Nanobody mutations against a cyanobacterial translation initiation factor

The surface this nanobody covers on its target, a translation initiation factor from Cyanophyceae, is formed mainly by two helices. They present a hydrophobic patch edged by glutamine and lysine side chains, with a proline-containing loop to one side. None of these binders has been made or assayed, so every structure and outcome is a computed prediction.

Target sequence: MTKNRVVYREFGAPDEDDQTQNEVELPPHQQNVRIQVTRRGRGGKTVTEVTGFQTTTEVLAKLTKQLKNQCGAGGTAKEQAIEIQGDCSQKILQFLVGLGYKAKISGK

Starting nanobody: QVQLVESGGGLVQPRGSLRLSCAASGFTEKILRLSWYRQAPGKEREMVSTINTVVGYKNYSDSVKGRFTISRDNAKNTVYLHMNSLKPEDTAVYYCNAKLLDSSPWGQGTQVTVSS

Co-folded model of the target and the binder:
């Protein structure tokens, strides 16, 4: 099994020098982040989904807080993703690109 | 009015150390990144180091890795560049830059001269 991206270890020795929980953490510019506005469920509300993160739970929480503030909307972090209520795709794009993420809006 | 003010430049001997400061004031929107650039005579301005204000990710040009350290004081809206093992080729005007949502203001620069 090749451990080349998500879990950066092939044996246990490096973990003894690292106090983290082996979570993935790539530099912002190496994360291909996608922003998509969708409707949740049949007849559901509009949400902006932000996916493609390769980072820690702590960083996702910080980004979620900032995106909620920027959009003036509710939101939550999920597995390598953030969901913001409403259509906030343009502001999320500007914010993430300004932080150094490789972000794009996808879909029509 | 938004301002970035650099300080801490000066004349220093080779292998010496220097700490630059950049104080940010008048900002009403969130600063997304704070960066140091430099421009030597006859050369184009080049990136030295950046720091992301949300996640704290730091980046350095290859020419300064291991010698320079960027850091930030969130409470004072100040970014620092700790320069160690200075070389004559580090001689330049050093500029502070902030990245905002829609703009990217610059400071006036501070001169660093490393004597030969």
């Amino acid at each position: 099994m090749t451990k080349n991206r998500v879990v950066y270890r092939e044996f246990g020795a490096p973990d003894e020098d690292d106090q983290t929980q082996n979570e993935v953490e790539l530099p912002p510019h190496q994360q291909n982040v996608r922003i998509q506005v969708t409707r949740r469920g049949r007849g559901g509300k509009t949400v902006t989904e932000v996916t493609g993160f390769q980072t820690t739970t702590e960083v996702l929480a910080k980004l979620t807080k900032q995106l909620k503030n920027q959009c003036g909307a509710g939101g939550t972090a999920k597995e390598q993703a953030i969901e913001i209520q409403g259509d906030c795709s343009q502001k999320i794009l500007q914010f993430l690109v300004g932080l150094g993420y490789k972000a794009k809006i996808s879909g029509k | 009015q938004v301002q970035l003010v650099e300080s801490g430049g000066g004349l220093v001997q080779p292998r010496g150390s220097l700490r630059l400061s950049c104080a940010a004031s008048g900002f009403t929107e969130k600063i997304l990144r704070l960066s140091w650039y430099r421009q030597a005579p006859g050369k184009e301005r080049e990136m030295v180091s950046t720091i992301n204000t949300v996640v704290g990710y730091k980046n350095y040009s290859d020419s300064v890795k291991g010698r320079f350290t960027i850091s930030r004081d969130n409470a004072k809206n100040t970014v620092y560049l700790h320069m160690n093992s200075l070389k004559p080729e580090d001689t330049a005007v050093y500029y502070c830059n902030a990245k905002l949502l829609d703009s990217s203001p610059w400071g006036q620069g501070t001169q660093v001269t490393v004597s030969s």

Residues are numbered sequentially along each chain, with no antibody numbering scheme. Each trial mutates the nanobody and is compared with the reference, the best design up to that point.

Trial 1. Tyr57→Arg replaces a CDR2 ring that rests on target Pro27 and Pro28. The variant ranks far lower, and no reliable pose emerges. Aromatic rings stack well on proline, and in this background arginine apparently finds nothing to make up for that packing.

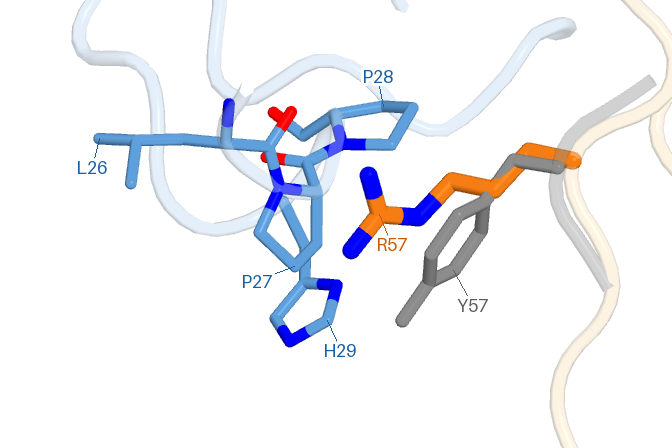
Tyr57→Arg overlaid on the reference pose near target Pro27 and Pro28, with the old side chain gray, the new one orange and target residues blue. Only one of the repeated predictions is pictured each time, with dashes for its possible hydrogen bonds; the text counts only contacts that most of the models share.

Trial 2. Val55→Thr alters a CDR2 contact with target Val59 and Leu63, while Leu100→Gly removes a CDR3 side chain with no consistent contact. The pair is inferior by the score. Thr55 keeps only Val59, Gly100 makes no lasting contact, and the binder's Leu101 backbone gains a hydrogen bond to target Gln94. A hydroxyl may suit this nonpolar spot poorly, or glycine may loosen CDR3.

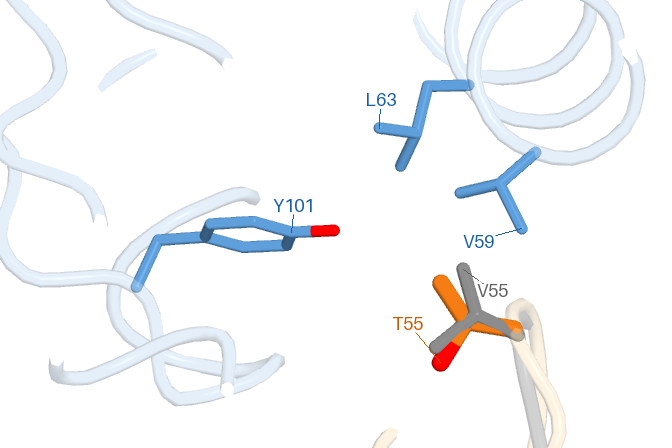
Val55→Thr beside target Val59, Leu63 and Tyr101.

Trial 3. Leu32→Ile reshapes the CDR1 residue lying against target Phe95, Gly98 and Leu99. It ranks lower. Ile32 keeps all three partners and binder Val54 gains Phe95, but binder Arg33 loses its packing on Leu99 and Asp102 its hydrogen bond to target Gln94. Branching nearer the backbone may disturb how the surrounding loops sit.

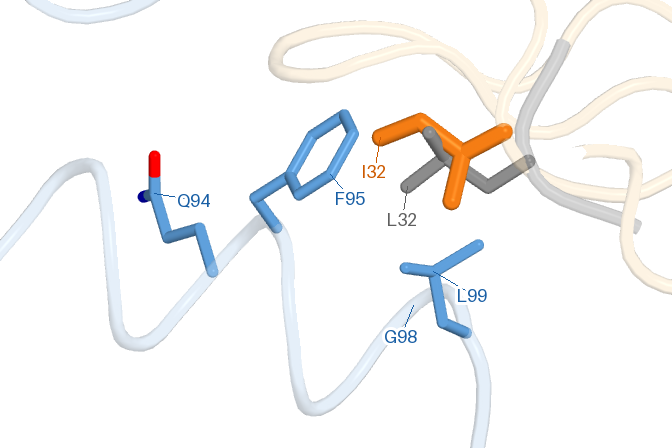
Leu32→Ile against target Phe95, Gly98 and Leu99.

Trial 4. Leu32→Phe puts a ring at that same contact with target Phe95, Gly98 and Leu99. The result is far inferior by the score, and its placement is uncertain. The space against the helix probably fits leucine too closely to accept a rigid ring.

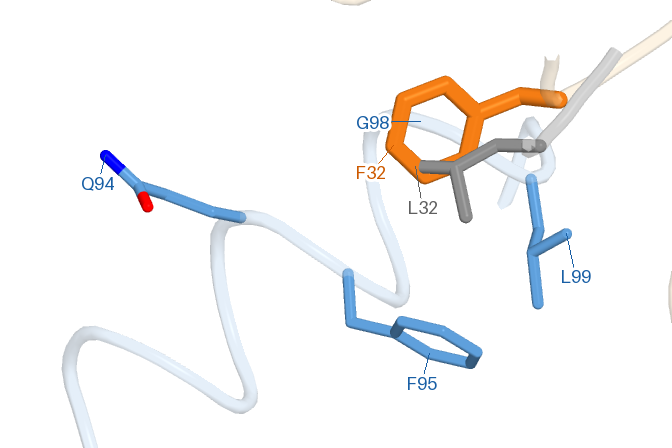
Leu32→Phe with target Gln94, Phe95, Gly98 and Leu99.

Trial 5. Leu101→Met changes a CDR3 side chain that touches target Gln94 and Phe95. The variant ranks higher and becomes the reference. Met101 keeps both contacts and adds target Lys91, suggesting that a longer, flexible nonpolar chain follows the helix surface better.

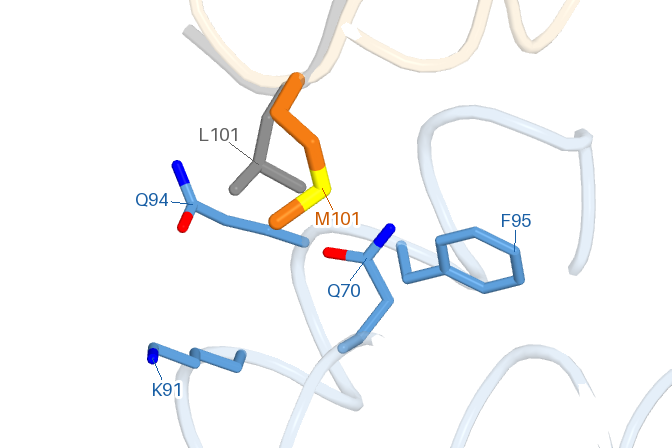
Leu101→Met among target Lys91, Gln94 and Phe95.

Trial 6. Tyr57→Arg is combined with Lys58→Thr in CDR2. The tyrosine now touches target Pro27, Pro28 and His29, whereas the lysine has no regular partner. This design ranks far lower and lacks a dependable pose. Losing the ring's packing may be enough to explain it, so little can be said about threonine.

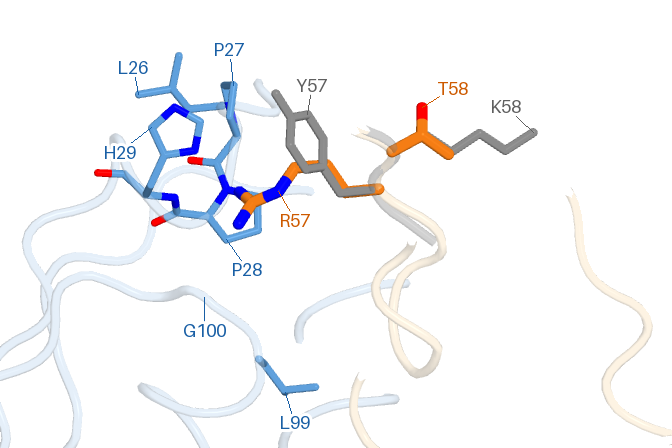
Tyr57→Arg and Lys58→Thr overlaid on the reference pose near target Pro27, Pro28 and His29.

Trial 7. Tyr57→Arg alone removes the same contacts with target Pro27, Pro28 and His29, now with Met101 present. It is far inferior by the score, again without a settled pose. Thr58 is therefore not needed for the previous drop, and this reference seems to depend on the tyrosine.

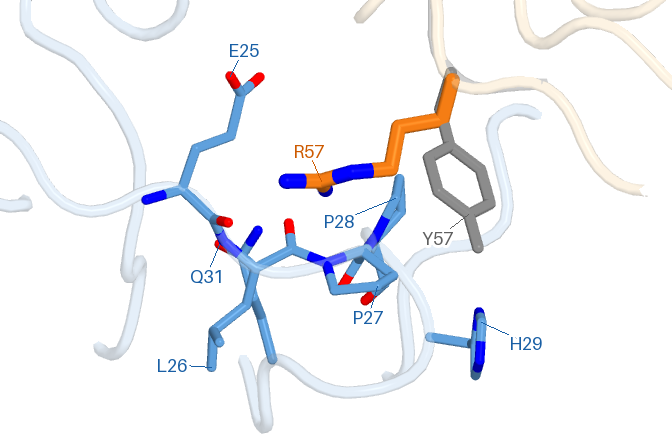
Tyr57→Arg overlaid on the reference pose beside target residues Glu25 to His29.

Trial 8. Val54→Phe enlarges a CDR2 residue that contacts target Lys62, Gln66 and Leu99. It ranks about level with the reference and is not kept. The ring adds target Val59 and Leu63, and binder Lys30 gains target Phe95. There seems to be room for phenylalanine, but the extra contacts do not improve predicted binding.

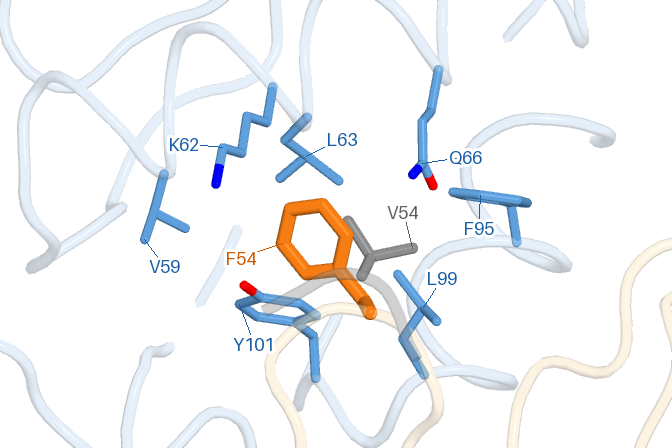
Val54→Phe among target Val59, Lys62, Leu63, Gln66 and Leu99.

Trial 9. Arg33→Ile replaces a CDR1 residue that hydrogen bonds to the backbone of target Gly98 and leans on Leu99. The mutation is superior by the score and is carried forward. Ile33 retains only Leu99, while binder Val54 gains target Leu63 and the Met101 backbone bonds to target Gln94. A compact hydrocarbon may serve better here than a charge that is costly to strip of water.

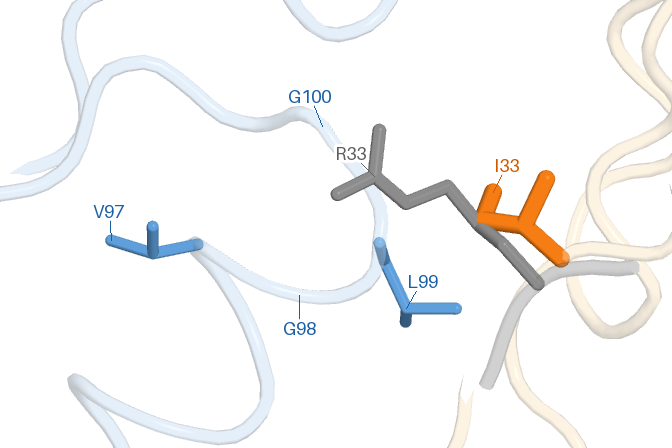
Arg33→Ile next to target Gly98 and Leu99.

Trial 10. Lys58→Tyr places a ring where the binder has no persistent contact. The design ranks lower. The pose moves: Tyr58 meets target Glu10, binder Lys65 forms a salt bridge with that glutamate, and Val54 loses target Leu63. The new peripheral contacts may come at the expense of packing on the helices.

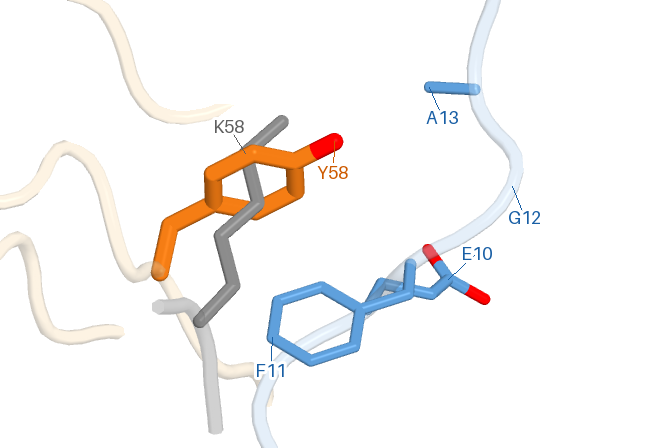
Lys58→Tyr near target Glu10, Phe11, Gly12 and Ala13.

Trial 11. Ile33→Glu changes a contact with target Leu99, and Asp102→Pro removes a CDR3 hydrogen bond to target Gln94. Together they are far inferior by the score, with no trustworthy pose. A carboxylate against leucine is a plausible cause, as is proline constraining the loop, and the trial cannot separate them.

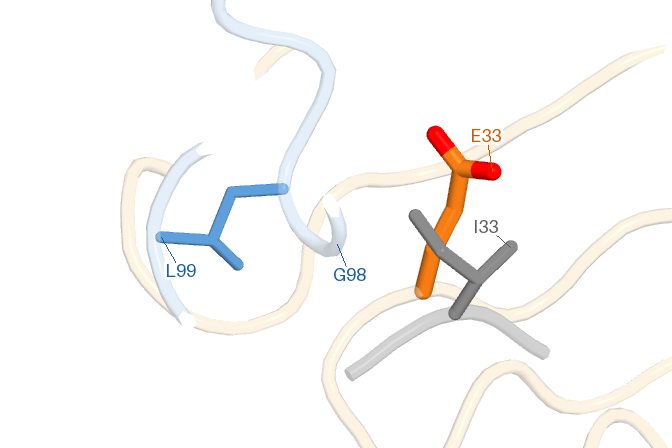
Ile33→Glu beside target Gly98 and Leu99.

Trial 12. Lys30→Ile, at a CDR1 contact with target Gln66, accompanies Tyr57→Arg, which replaces the ring on target Pro27, Pro28 and His29. The pair ranks higher, and both mutations enter the reference. In a shifted pose, Arg57 forms a salt bridge with target Glu25 and Ile30 touches Gln66 and Gln70. Binder Val54 picks up Phe95 and Met101 regains Lys91, while hydrogen bonds from Asn52 to the Leu99 backbone and from the Met101 backbone to Gln94 disappear. Ile30, the earlier Ile33 or both may allow a pose in which arginine finds a partner, but neither new mutation can be credited alone.

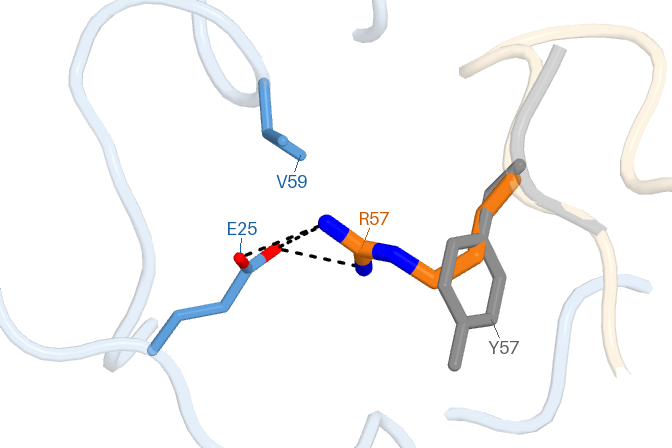
Tyr57→Arg near target Glu25 and Val59, with the earlier binder overlaid on the variant's pose.

Trial 13. Val54→Trp adds bulk amid target Leu63, Gln66, Phe95 and Leu99. It ranks far lower, and the model cannot place the binder with confidence. Phenylalanine fitted the earlier pose, so the larger indole, the shifted pose or both probably leave too little room.

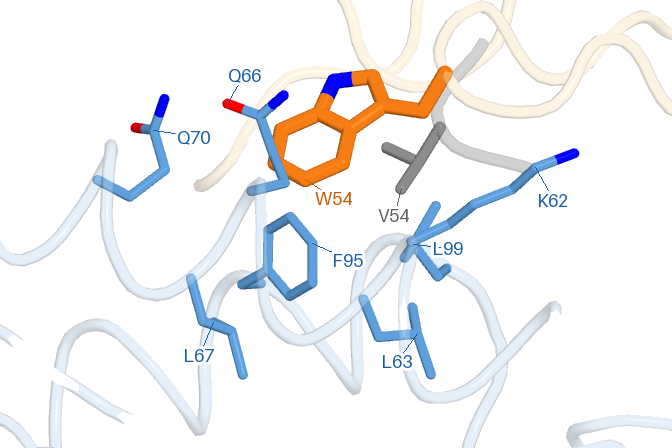
Val54→Trp overlaid on the reference pose among target Leu63, Gln66, Phe95 and Leu99.

Trial 14. Asp102→Trp replaces a residue that now only grazes target Gln94. The score is essentially unchanged, and the reference stays. Trp102 lies against Gln94, and binder Val55 gains packing on target Lys62. This position likely sits at the rim, where bulk is tolerated but adds little.

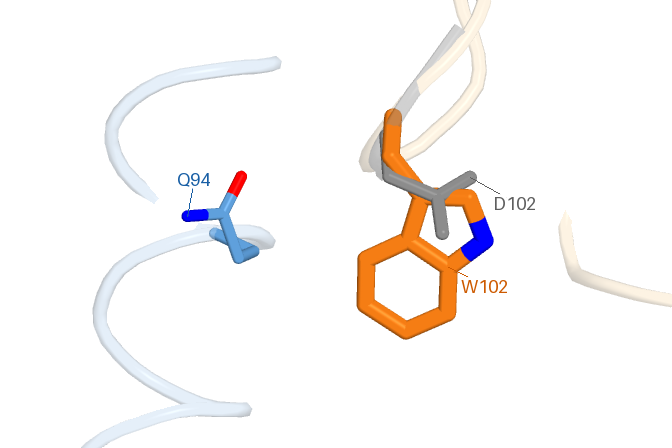
Asp102→Trp beside target Gln94.

Trial 15. Lys99→His changes the CDR3 side chain lying over target Gly98. The variant is far inferior by the score and has no well-defined pose. A shorter, rigid ring may not reproduce lysine's reach or charge, although this one contact hardly explains so large a drop.

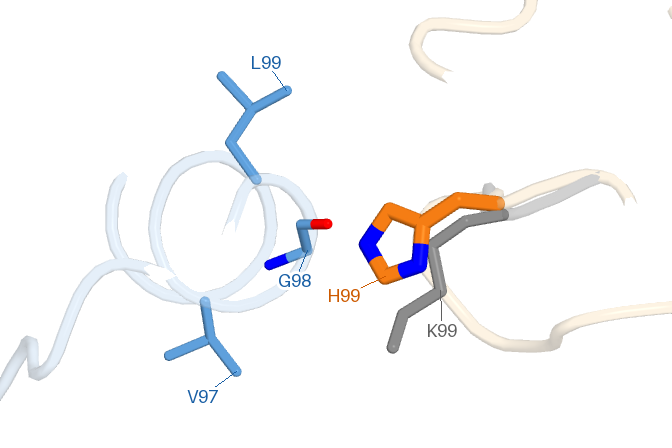
Lys99→His overlaid on the reference pose near target Val97, Gly98 and Leu99.

Trial 16. Leu32→Val shortens the residue on target Phe95, Gly98 and Leu99, while Met101→Trp enlarges the one on target Lys91, Gln94 and Phe95. The combination ranks far lower, with the binder's position unresolved. Valine could leave a gap and tryptophan could crowd the helix; either might be responsible.

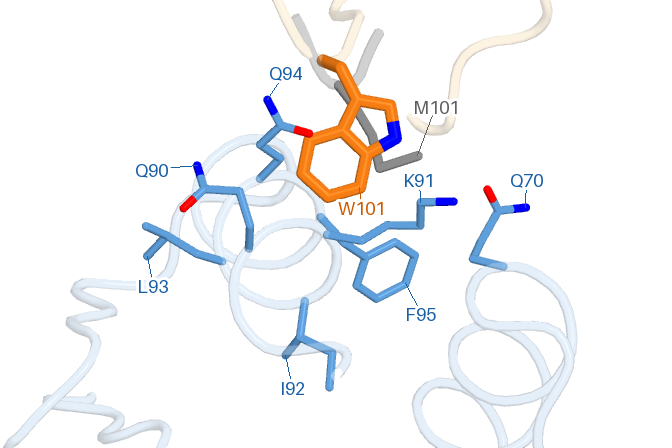
Met101→Trp overlaid on the reference pose near target Lys91, Gln94 and Phe95.

Trial 17. Val55→Met lengthens a residue that touches target Val59 and hydrogen bonds through its backbone to target Lys62. It is far inferior by the score. Met55 keeps Val59 and reaches target Tyr101, but the hydrogen bond is gone, binder Ile33 loses Leu99 and Val54 loses Leu63. The longer chain seems to push neighboring residues off the hydrophobic patch.

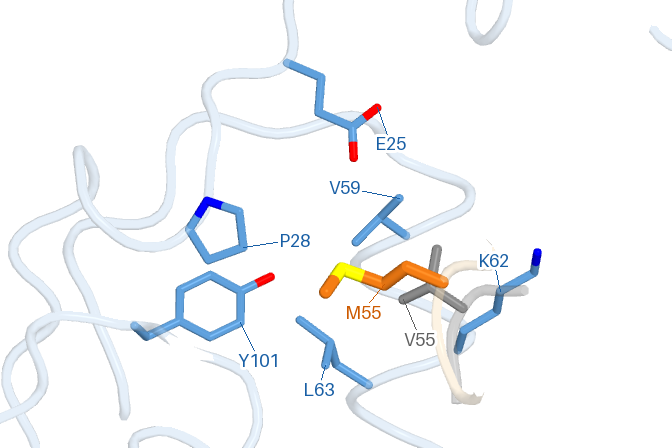
Val55→Met among target Val59, Lys62, Leu63 and Tyr101.

Trial 18. Leu32→Val again trims the contact with target Phe95, Gly98 and Leu99, this time alongside Arg57→Lys at the salt bridge to target Glu25. The variant ranks far lower and yields no credible pose. Lysine keeps the charge but lacks arginine's reach and paired hydrogen bonds. Valine is common to this trial and trial 16, which makes it a suspect, though it is never tried alone.

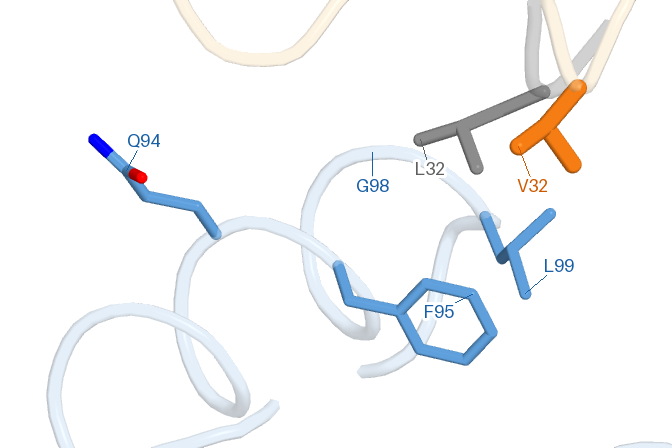
Leu32→Val overlaid on the reference pose against target Phe95, Gly98 and Leu99.

The best design comes from trial 12 and carries Lys30→Ile, Arg33→Ile, Tyr57→Arg and Leu101→Met. It ranks far higher than the starting nanobody, and its interface is predicted with confidence.

Final nanobody: QVQLVESGGGLVQPRGSLRLSCAASGFTEIILILSWYRQAPGKEREMVSTINTVVGRKNYSDSVKGRFTISRDNAKNTVYLHMNSLKPEDTAVYYCNAKLMDSSPWGQGTQVTVSS

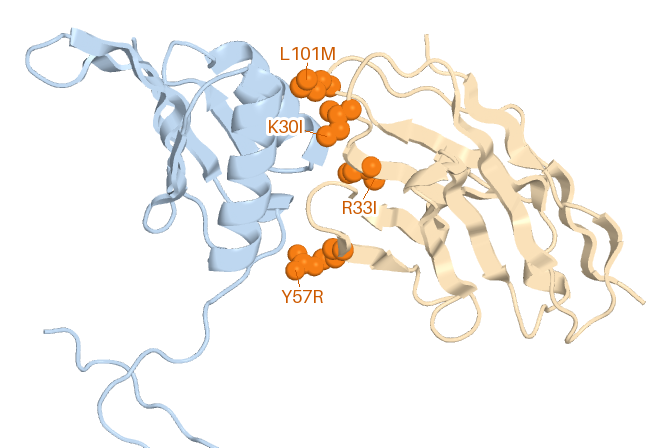
The final complex, with the target pale blue, the binder pale orange and side chains that differ from the start as orange spheres.

The predictions favor closely fitted nonpolar side chains over target Phe95, Gly98 and Leu99: leucine at binder position 32, isoleucine at 33, and flexible methionine at 101, extending toward target Lys91 and Gln94. Small valines at binder positions 54 and 55 suffice to cover target Leu63 and Val59, and lysine at 99 is preferred to histidine over Gly98. At the edges, binder Ile30 against target Gln66 and Gln70 is favored together with Arg57 against target Glu25. That arginine is supported only with Ile30 and Ile33 present; in the earlier designs, tyrosine on the prolines does far better.

The predictions argue against reshaping binder Leu32, against tryptophan at 54 or methionine at 55, and against reaching for target Glu10 with tyrosine at 58. Threonine at 55, glutamate at 33, glycine at 100, tryptophan at 101, proline at 102 and lysine at 57 appear only in lower-ranked pairs, so they warrant caution without being individually ruled out. Added contact, as with Phe54 or Trp102, brings no predicted gain by itself: the modelled interface rewards side chains that fit while leaving the central hydrophobic packing intact.